Client: Which surface of FlgD, the basal-body rod modification protein from a Planctomycetaceae bacterium, does this minibinder cover?

Target: MDVAAVVAERSKINIVDSDKVGLNALDADAFMKLLIAQLQNQDPTNPTSNEDMLAQISQMRSLQSNVQLTDTLTSLGVGQQLSAASAMIGKLIAATNDNGDTVTGQVSSVIVQNGTAYLQVGDQGIKLNQVTEVANPA

Starting binder: QPSFPERFSRTRIVIPVRRDDPAALRRALLSLARRLVRAKRSGRDSLLIIHAEGDNIYLEFAWPP

Computed backbone of the complex, before any changes:
């Protein structure tokens, strides 16, 4: 068992995933150090080369910022979906399944697979958007 | 009690959260949501089961072996 997930919240234990090759894996601090070294070693009589380098770095930063923003927005959306689904645990629901049949019952758990939350009602998994009624059990 | 499909690891992270502490639940769900997003981006299949027992909500996260 890997307990690093719990410990990482408290102690910032870092293992950098170097298998991610590409724009998403580029560390901004490491890139800035490479940029500074390149600018210190570039021919000062050719400032166009430095401007091209700076443009590439600006594009890289913009791409990294877009990835971080996208991940943050996606995580907030998934978190909100999980919160909504969790609030239904123990509730009595009515839903229409994929066959068009009405399913009623108490939600026993939430199952999340591939980013989609399902409400467990008996032996069936019901998506949140399939729920038509929610009530407290008697 | 919910059960994991056999194709998922028996090793899992289990986080108990009190039912009457909605701020703690929201923080835990957001943390797990971040893990789900990262797992999907890396191509790793994962499973999260959320269930209630007594005064706690249990968040169980698992992945294939």
């Amino acid at each position: 068992m890997d307990v690093a997930a719990v410990v990482a919240e408290r102690s910032k234990i870092n293992i950098v995933d170097s298998d991610k090759v590409g724009l998403n894996a580029l560390d901004a601090d490491a890139f800035m150090k490479l940029l500074i070294a390149q600018l210190q070693n570039q021919d000062p009589t050719n400032p166009t080369s430095n401007e091209d380098m700076l443009a590439q770095i600006s594009q890289m930063r913009s791409l990294q910022s877009n990835v971080q923003l996208t991940d943050t927005l996606t995580s907030l959306g998934v978190g909100q979906q999980l919160s909504a689904a969790s609030a239904m645990i123990g509730k009595l629901i009515a839903a229409t399944n994929d066959n068009g049949d009405t399913v009623t019952g108490q939600v026993s758990s939430v199952i999340v697979q591939n980013g989609t939350a399902y409400l467990q009602v008996g032996d069936q998994g019901i998506k949140l958007n399939q729920v038509t009624e929610v009530a407290n059990p008697a | 009690q919910p059960s994991f499909p056999e194709r998922f690891s028996r090793t899992r992270i289990v986080i108990p959260v009190r039912r009457d502490d909605p701020a703690a639940l929201r923080r835990a769900l957001l943390s797990l949501a971040r893990r789900l997003v990262r797992a999907k981006r890396s191509g790793r299949d994962s499973l999260l089961i959320i269930h209630a027992e007594g005064d706690n909500i249990y968040l169980e996260f698992a992945w294939p072996p």

Consultant: The binder's helix lies against the target's helical surface from Asp71 to Ser83, and its second strand pairs with the target strand at Val110 and Val112. All structures and binding effects here come from computation rather than measurement.

Client: Binder loop residue Asp45 grazes target Gln113 and Asn114. What does Asp45Gly do?

Consultant: Predicted affinity is about unchanged, so the start remains the working design. Glycine makes no lasting contact, suggesting the aspartate adds little.

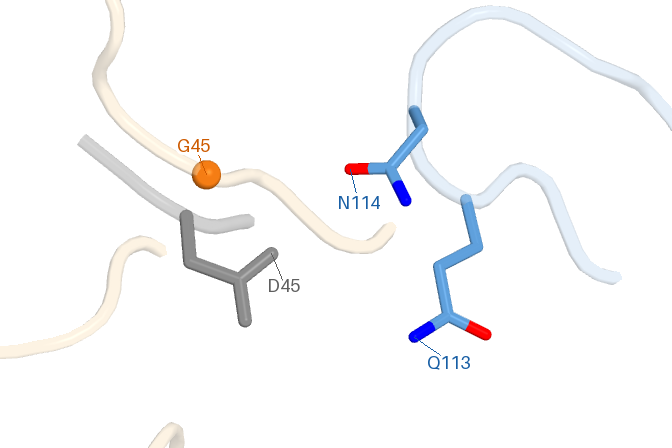
Asp45Gly beside target Gln113 and Asn114, with the old side chain gray, the new orange and target residues blue. Each close-up shows one of several predicted models, with close polar atoms joined by dashes; only those that persist from model to model count as bonds in the text.

Client: And Leu36Trp + Ser42Phe, in the helix? Leu36 brushes target Val78, Leu82 and Val112; Ser42 brushes target Lys20.

Consultant: This candidate ranks far lower, with no reliable binding pose. The larger rings may not fit, though neither can be blamed individually.

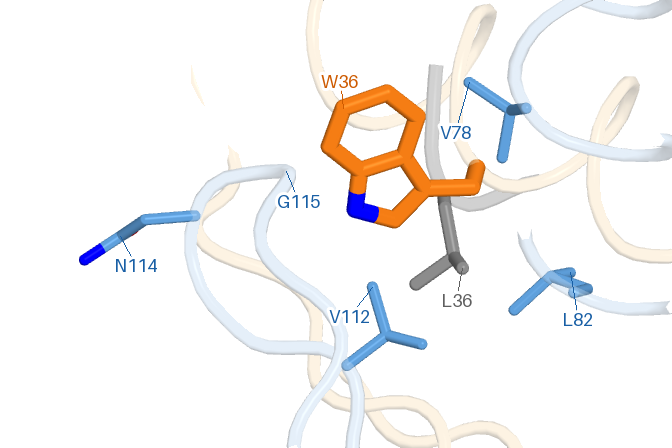
Leu36Trp with target Val78, Leu82 and Val112.

Client: Helix residue Leu29 rests against target Leu82 and Ser83. How about Leu29His?

Consultant: It is expected to be a stronger binder and becomes the working design. In a shifted pose, histidine keeps both contacts and hydrogen-bonds to target Ser86. Its ring probably suits a spot where hydrophobic surface meets hydroxyl groups.

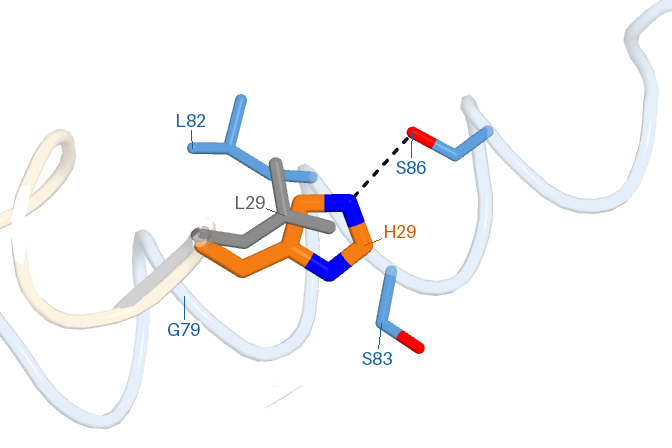
Leu29His near target Leu82, Ser83 and Ser86, with the old binder overlaid on the new pose.

Client: Ala33, one turn along, sits against target Ser75 and Val78. What happens with Ala33Gln?

Consultant: Predicted affinity is far lower, and no dependable pose emerges. There is probably too little room between the helices for glutamine.

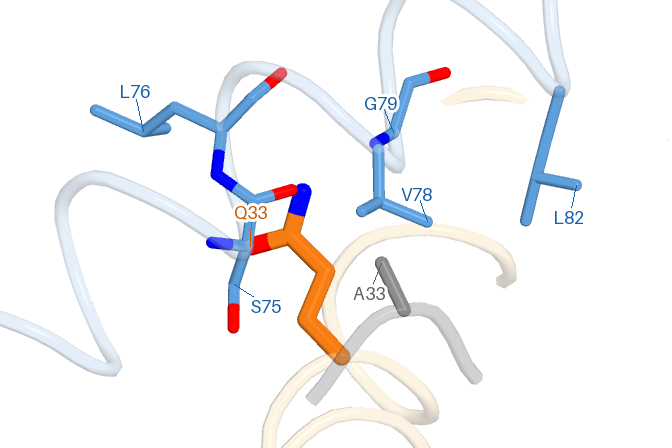
Ala33Gln overlaid on the earlier pose, near target Ser75 and Val78.

Client: What about Arg34Lys + Asp45Tyr? Helix residue Arg34 skims target Ser75, while Asp45 now has no stable contact.

Consultant: The pair ranks far lower and cannot be placed with confidence. Those sparse contacts don't explain why.

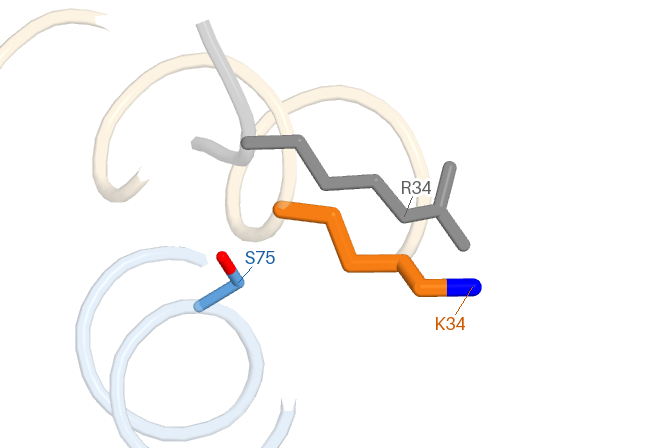
Arg34Lys overlaid on the earlier pose, beside target Ser75.

Client: On the pairing strand, Leu48 contacts target Leu82 and Val112, and Ile50 contacts target Ile89 and Val110. How does Leu48Asn + Ile50Val fare?

Consultant: It is expected to be a far weaker binder, and its pose is uncertain. Making one side chain polar and shortening the other probably removes hydrophobic support for the backbone hydrogen bonds between the strands.

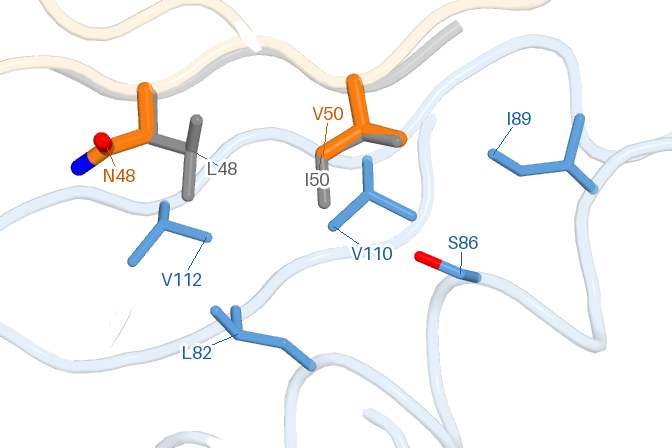
Leu48Asn + Ile50Val overlaid on the earlier pose, with target Leu82, Ile89, Val110 and Val112.

Client: Neither Pro16, in the binder's first strand, nor Asp45 holds a target contact. What of Pro16Arg + Asp45Glu?

Consultant: Predicted affinity is higher, and both edits join the working design. Neither new residue steadily touches the target, but the pose shifts and binder Leu47 settles against target Gln113. Replacing proline may regularize the strand, though the two effects can't be separated.

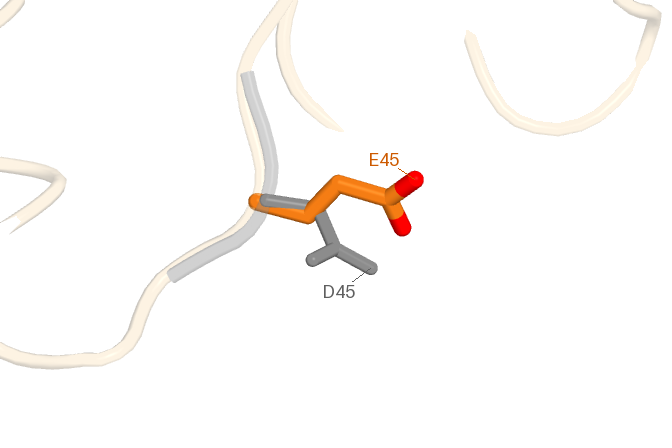
Asp45Glu, with the old binder overlaid on the new pose and no target residue close enough to draw.

Client: And Arg10Lys + Leu48Phe? Loop residue Arg10 has no regular partner; Leu48 meets target Leu82 and Val112.

Consultant: That ranks far lower. Phe48 keeps its packing and backbone bond with target Val112 but loses Leu82, so the ring may fit poorly. New hydrogen bonds from binder Ser46 to target Asn114 apparently don't compensate.

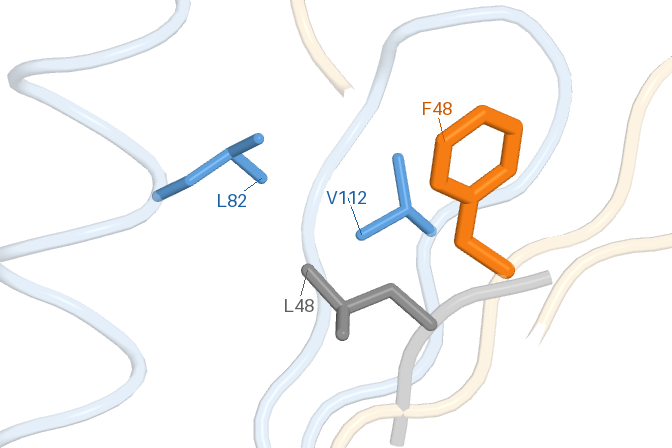
Leu48Phe with target Leu82 and Val112.

Client: Binder Leu36 now leans on target Val112, while third-strand Ile57 has no lasting contact. What does Leu36Ile + Ile57Leu give?

Consultant: A candidate that ranks higher and becomes the working design. Ile36 only grazes the patch around target Val112, and Leu57 brushes target Ser86 and Ile89. The gain may come from the shifted pose: binder Ile13 meets target Asn14, and binder Arg19 hydrogen-bonds to the target backbone at Ser86 and Ile89.

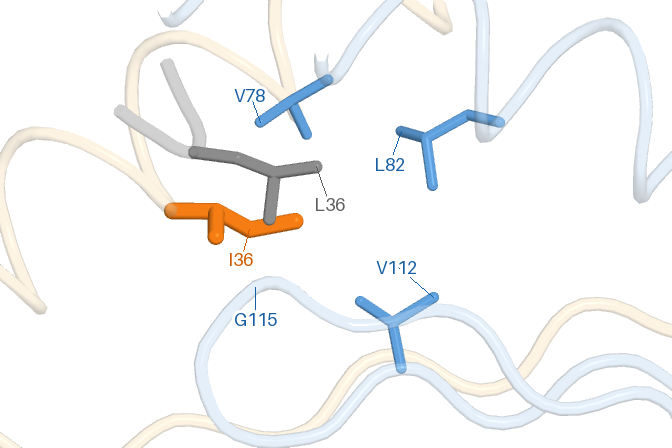
Leu36Ile with target Val78, Leu82, Val112 and Gly115.

Client: What about Leu48Phe alone, replacing the leucine against target Leu82 and Val112?

Consultant: Predicted affinity is far lower, so this edit is harmful by itself. Phenylalanine again keeps target Val112 and loses Leu82, although binder Leu32 and Ile36 now reach that residue. The site seems to prefer leucine's branched shape to a flat ring.

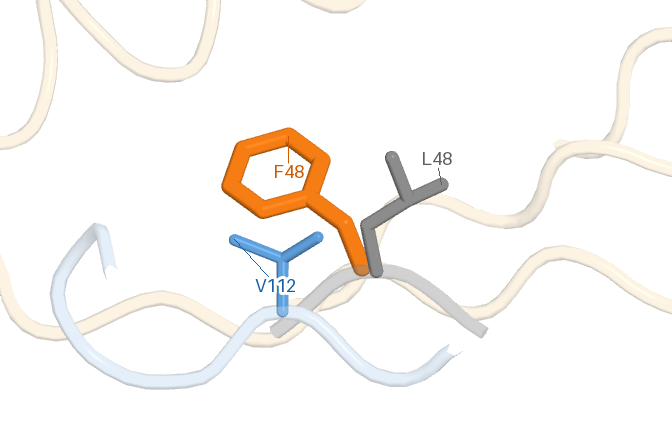
Leu48Phe beside target Val112, with the old binder overlaid on the new pose.

Client: And Ser3Val + His51Tyr? Loop residue Ser3 lacks a steady contact; strand residue His51 skims target Ile89, Ser108 and Ser109.

Consultant: It ranks about level and isn't kept. Val3 finds no partner and Tyr51 skims the same residues, so both positions look peripheral.

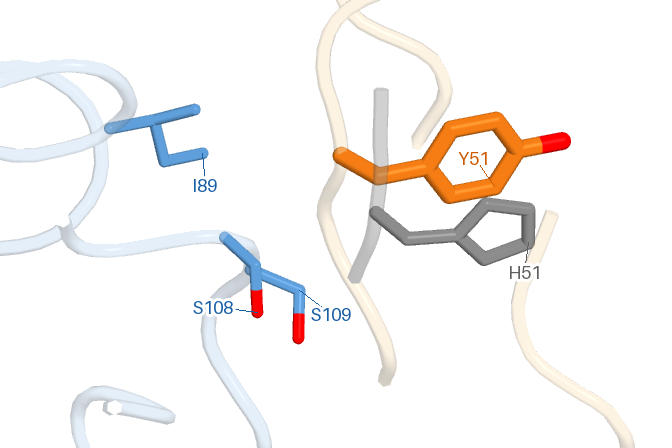
His51Tyr with target Ile89, Ser108 and Ser109.

Client: How about Ser3Val + Leu59Phe? Like Ser3, third-strand Leu59 has no consistent target contact.

Consultant: Predicted affinity hardly moves, and the working design stands. Val3 remains unengaged, and Phe59 brushes target Ser86, probably too lightly to matter.

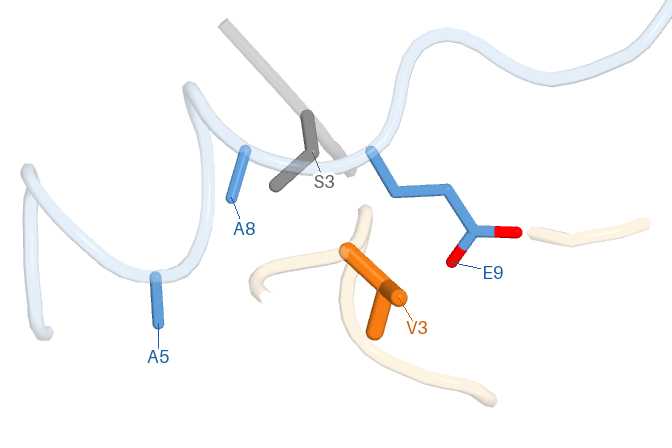
Ser3Val near target Ala5, Ala8 and Glu9, with the old binder overlaid on the new pose.

Client: Loop residue Asp21 grazes the target's first three residues, and helix residue Lys40 hydrogen-bonds to the backbone of target Asn114. What does Asp21His + Lys40Tyr do?

Consultant: It is expected to be a weaker binder. Neither replacement holds a contact. Losing lysine's hydrogen bond may contribute, but that edit isn't isolated.

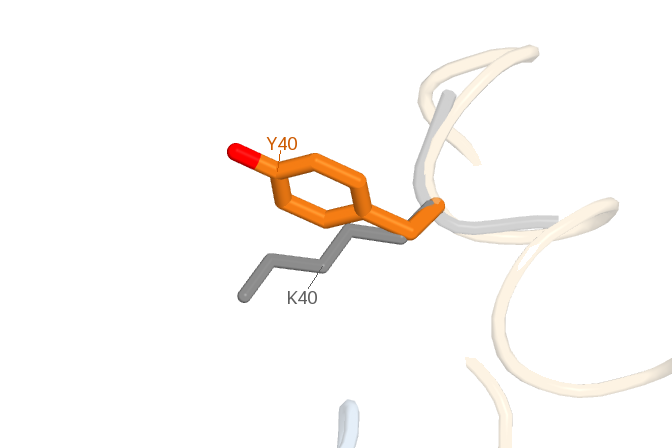
Lys40Tyr, with the old binder overlaid on the new pose and no target residue close enough to draw.

Client: And Arg27Ala + His51Tyr? Helix residue Arg27 just reaches target Val3; His51 skims target Ile89, Ser108 and Ser109.

Consultant: It ranks about the same, so neither edit is kept. Ala27 loses its light contact and Tyr51 matches histidine's, suggesting the arginine is dispensable.

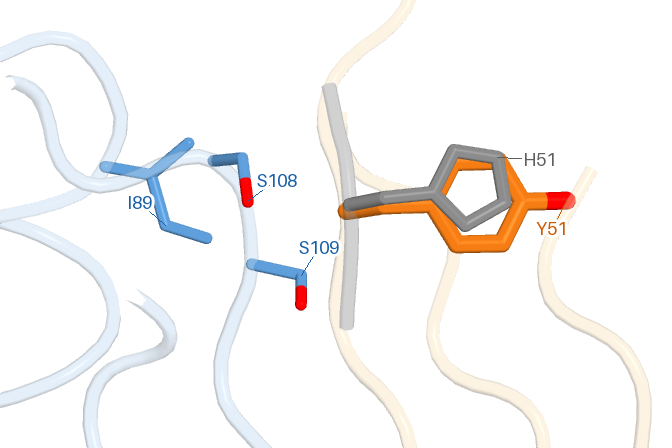
His51Tyr beside target Ile89, Ser108 and Ser109.

Client: What about Arg27Pro + Ala33Val, given Arg27's light touch on target Val3 and Ala33's seat against target Ser75 and Val78?

Consultant: Predicted affinity is far lower. Pro27 has no partner and Val33 keeps alanine's, but the pose shifts and binder Val37 loses target Asp71. Proline may disturb the helix, valine may crowd the interface, or both.

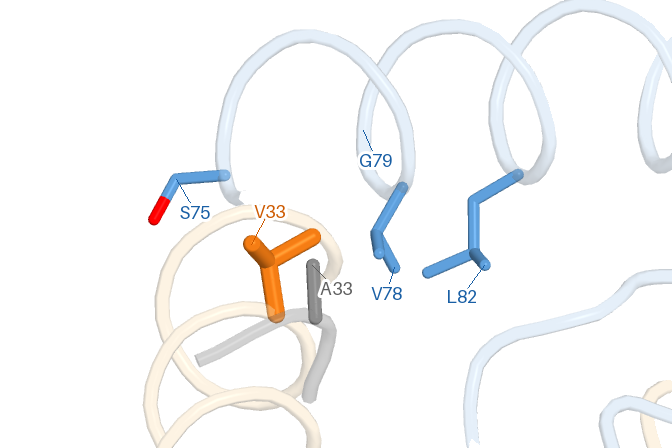
Ala33Val with target Ser75, Val78, Gly79 and Leu82.

Client: In the binder's strands, Leu47 lies against target Gln113 and Tyr58 has no stable contact. How does Leu47Tyr + Tyr58Lys fare?

Consultant: It ranks much the same and isn't adopted. Tyr47 adds target Ile111, Lys58 stays unengaged, and binder Ile13 loses target Asn14. Position 47 seems to accommodate a ring without clear benefit.

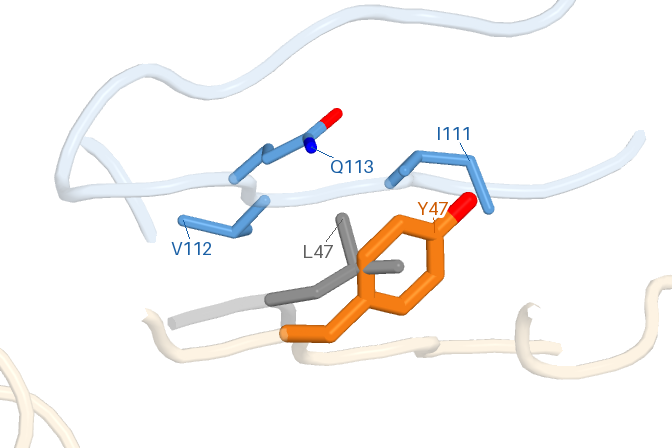
Leu47Tyr with target Ile111, Val112 and Gln113.

Client: And Ile36Gln + Tyr58Asp? Ile36 grazes target Val78, Leu82, Val112 and Gly115; Tyr58 has no steady partner.

Consultant: This is expected to be a far weaker binder. Gln36 hydrogen-bonds to the backbone of target Val112, but that may not repay placing an amide in a hydrophobic patch. Aspartate, a poor strand former, could also destabilize the binder.

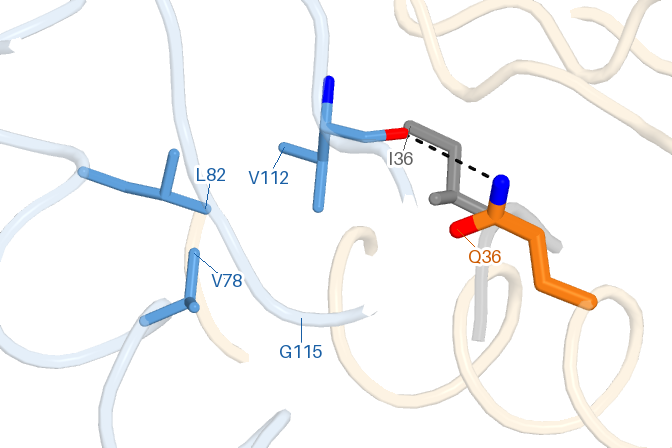
Ile36Gln with target Val78, Leu82, Val112 and Gly115.

Client: Which design comes out best overall?

Consultant: The one carrying Pro16Arg + Leu29His + Leu36Ile + Asp45Glu + Ile57Leu. It ranks far higher than the start, and its interface is confidently predicted.

Final binder: QPSFPERFSRTRIVIRVRRDDPAALRRAHLSLARRIVRAKRSGRESLLIIHAEGDNLYLEFAWPP

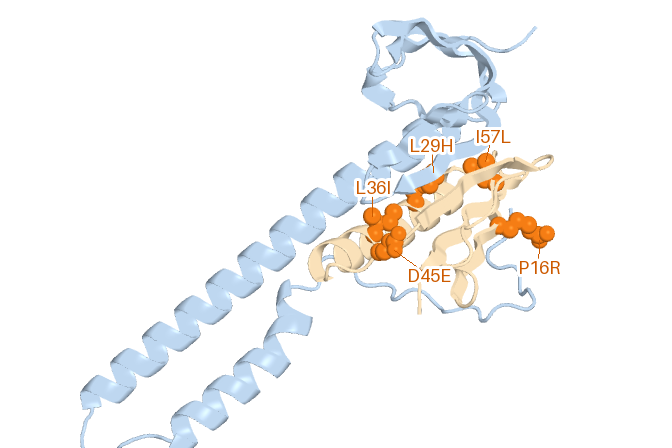
The final complex, with the target pale blue, the binder pale orange and side chains that differ from the start as orange spheres.

Client: So what does this target want from a binder?

Consultant: The predictions favor a close-fitting helix beside a paired strand. On the binder's strand, Leu48 and Ile50 make backbone hydrogen bonds to target Val112 and Val110, while their branched hydrophobic side chains cover target Leu82 and Ile89.

On the binder's helix, they favor small Ala33, an aliphatic residue at 36, and His29, which both packs and hydrogen-bonds. Binder Leu30 and Val37 add hydrophobic packing, and Arg41 forms a salt bridge with target Asp71, though no candidate varies those three. Binder Arg19 and Lys40 supply hydrogen bonds to the target backbone.

The clearest edits to avoid are glutamine at binder position 33 and phenylalanine at 48. Asparagine at 48, tryptophan or glutamine at 36, tyrosine at 40 and proline in the helix are also suspect, though each appears only alongside another edit.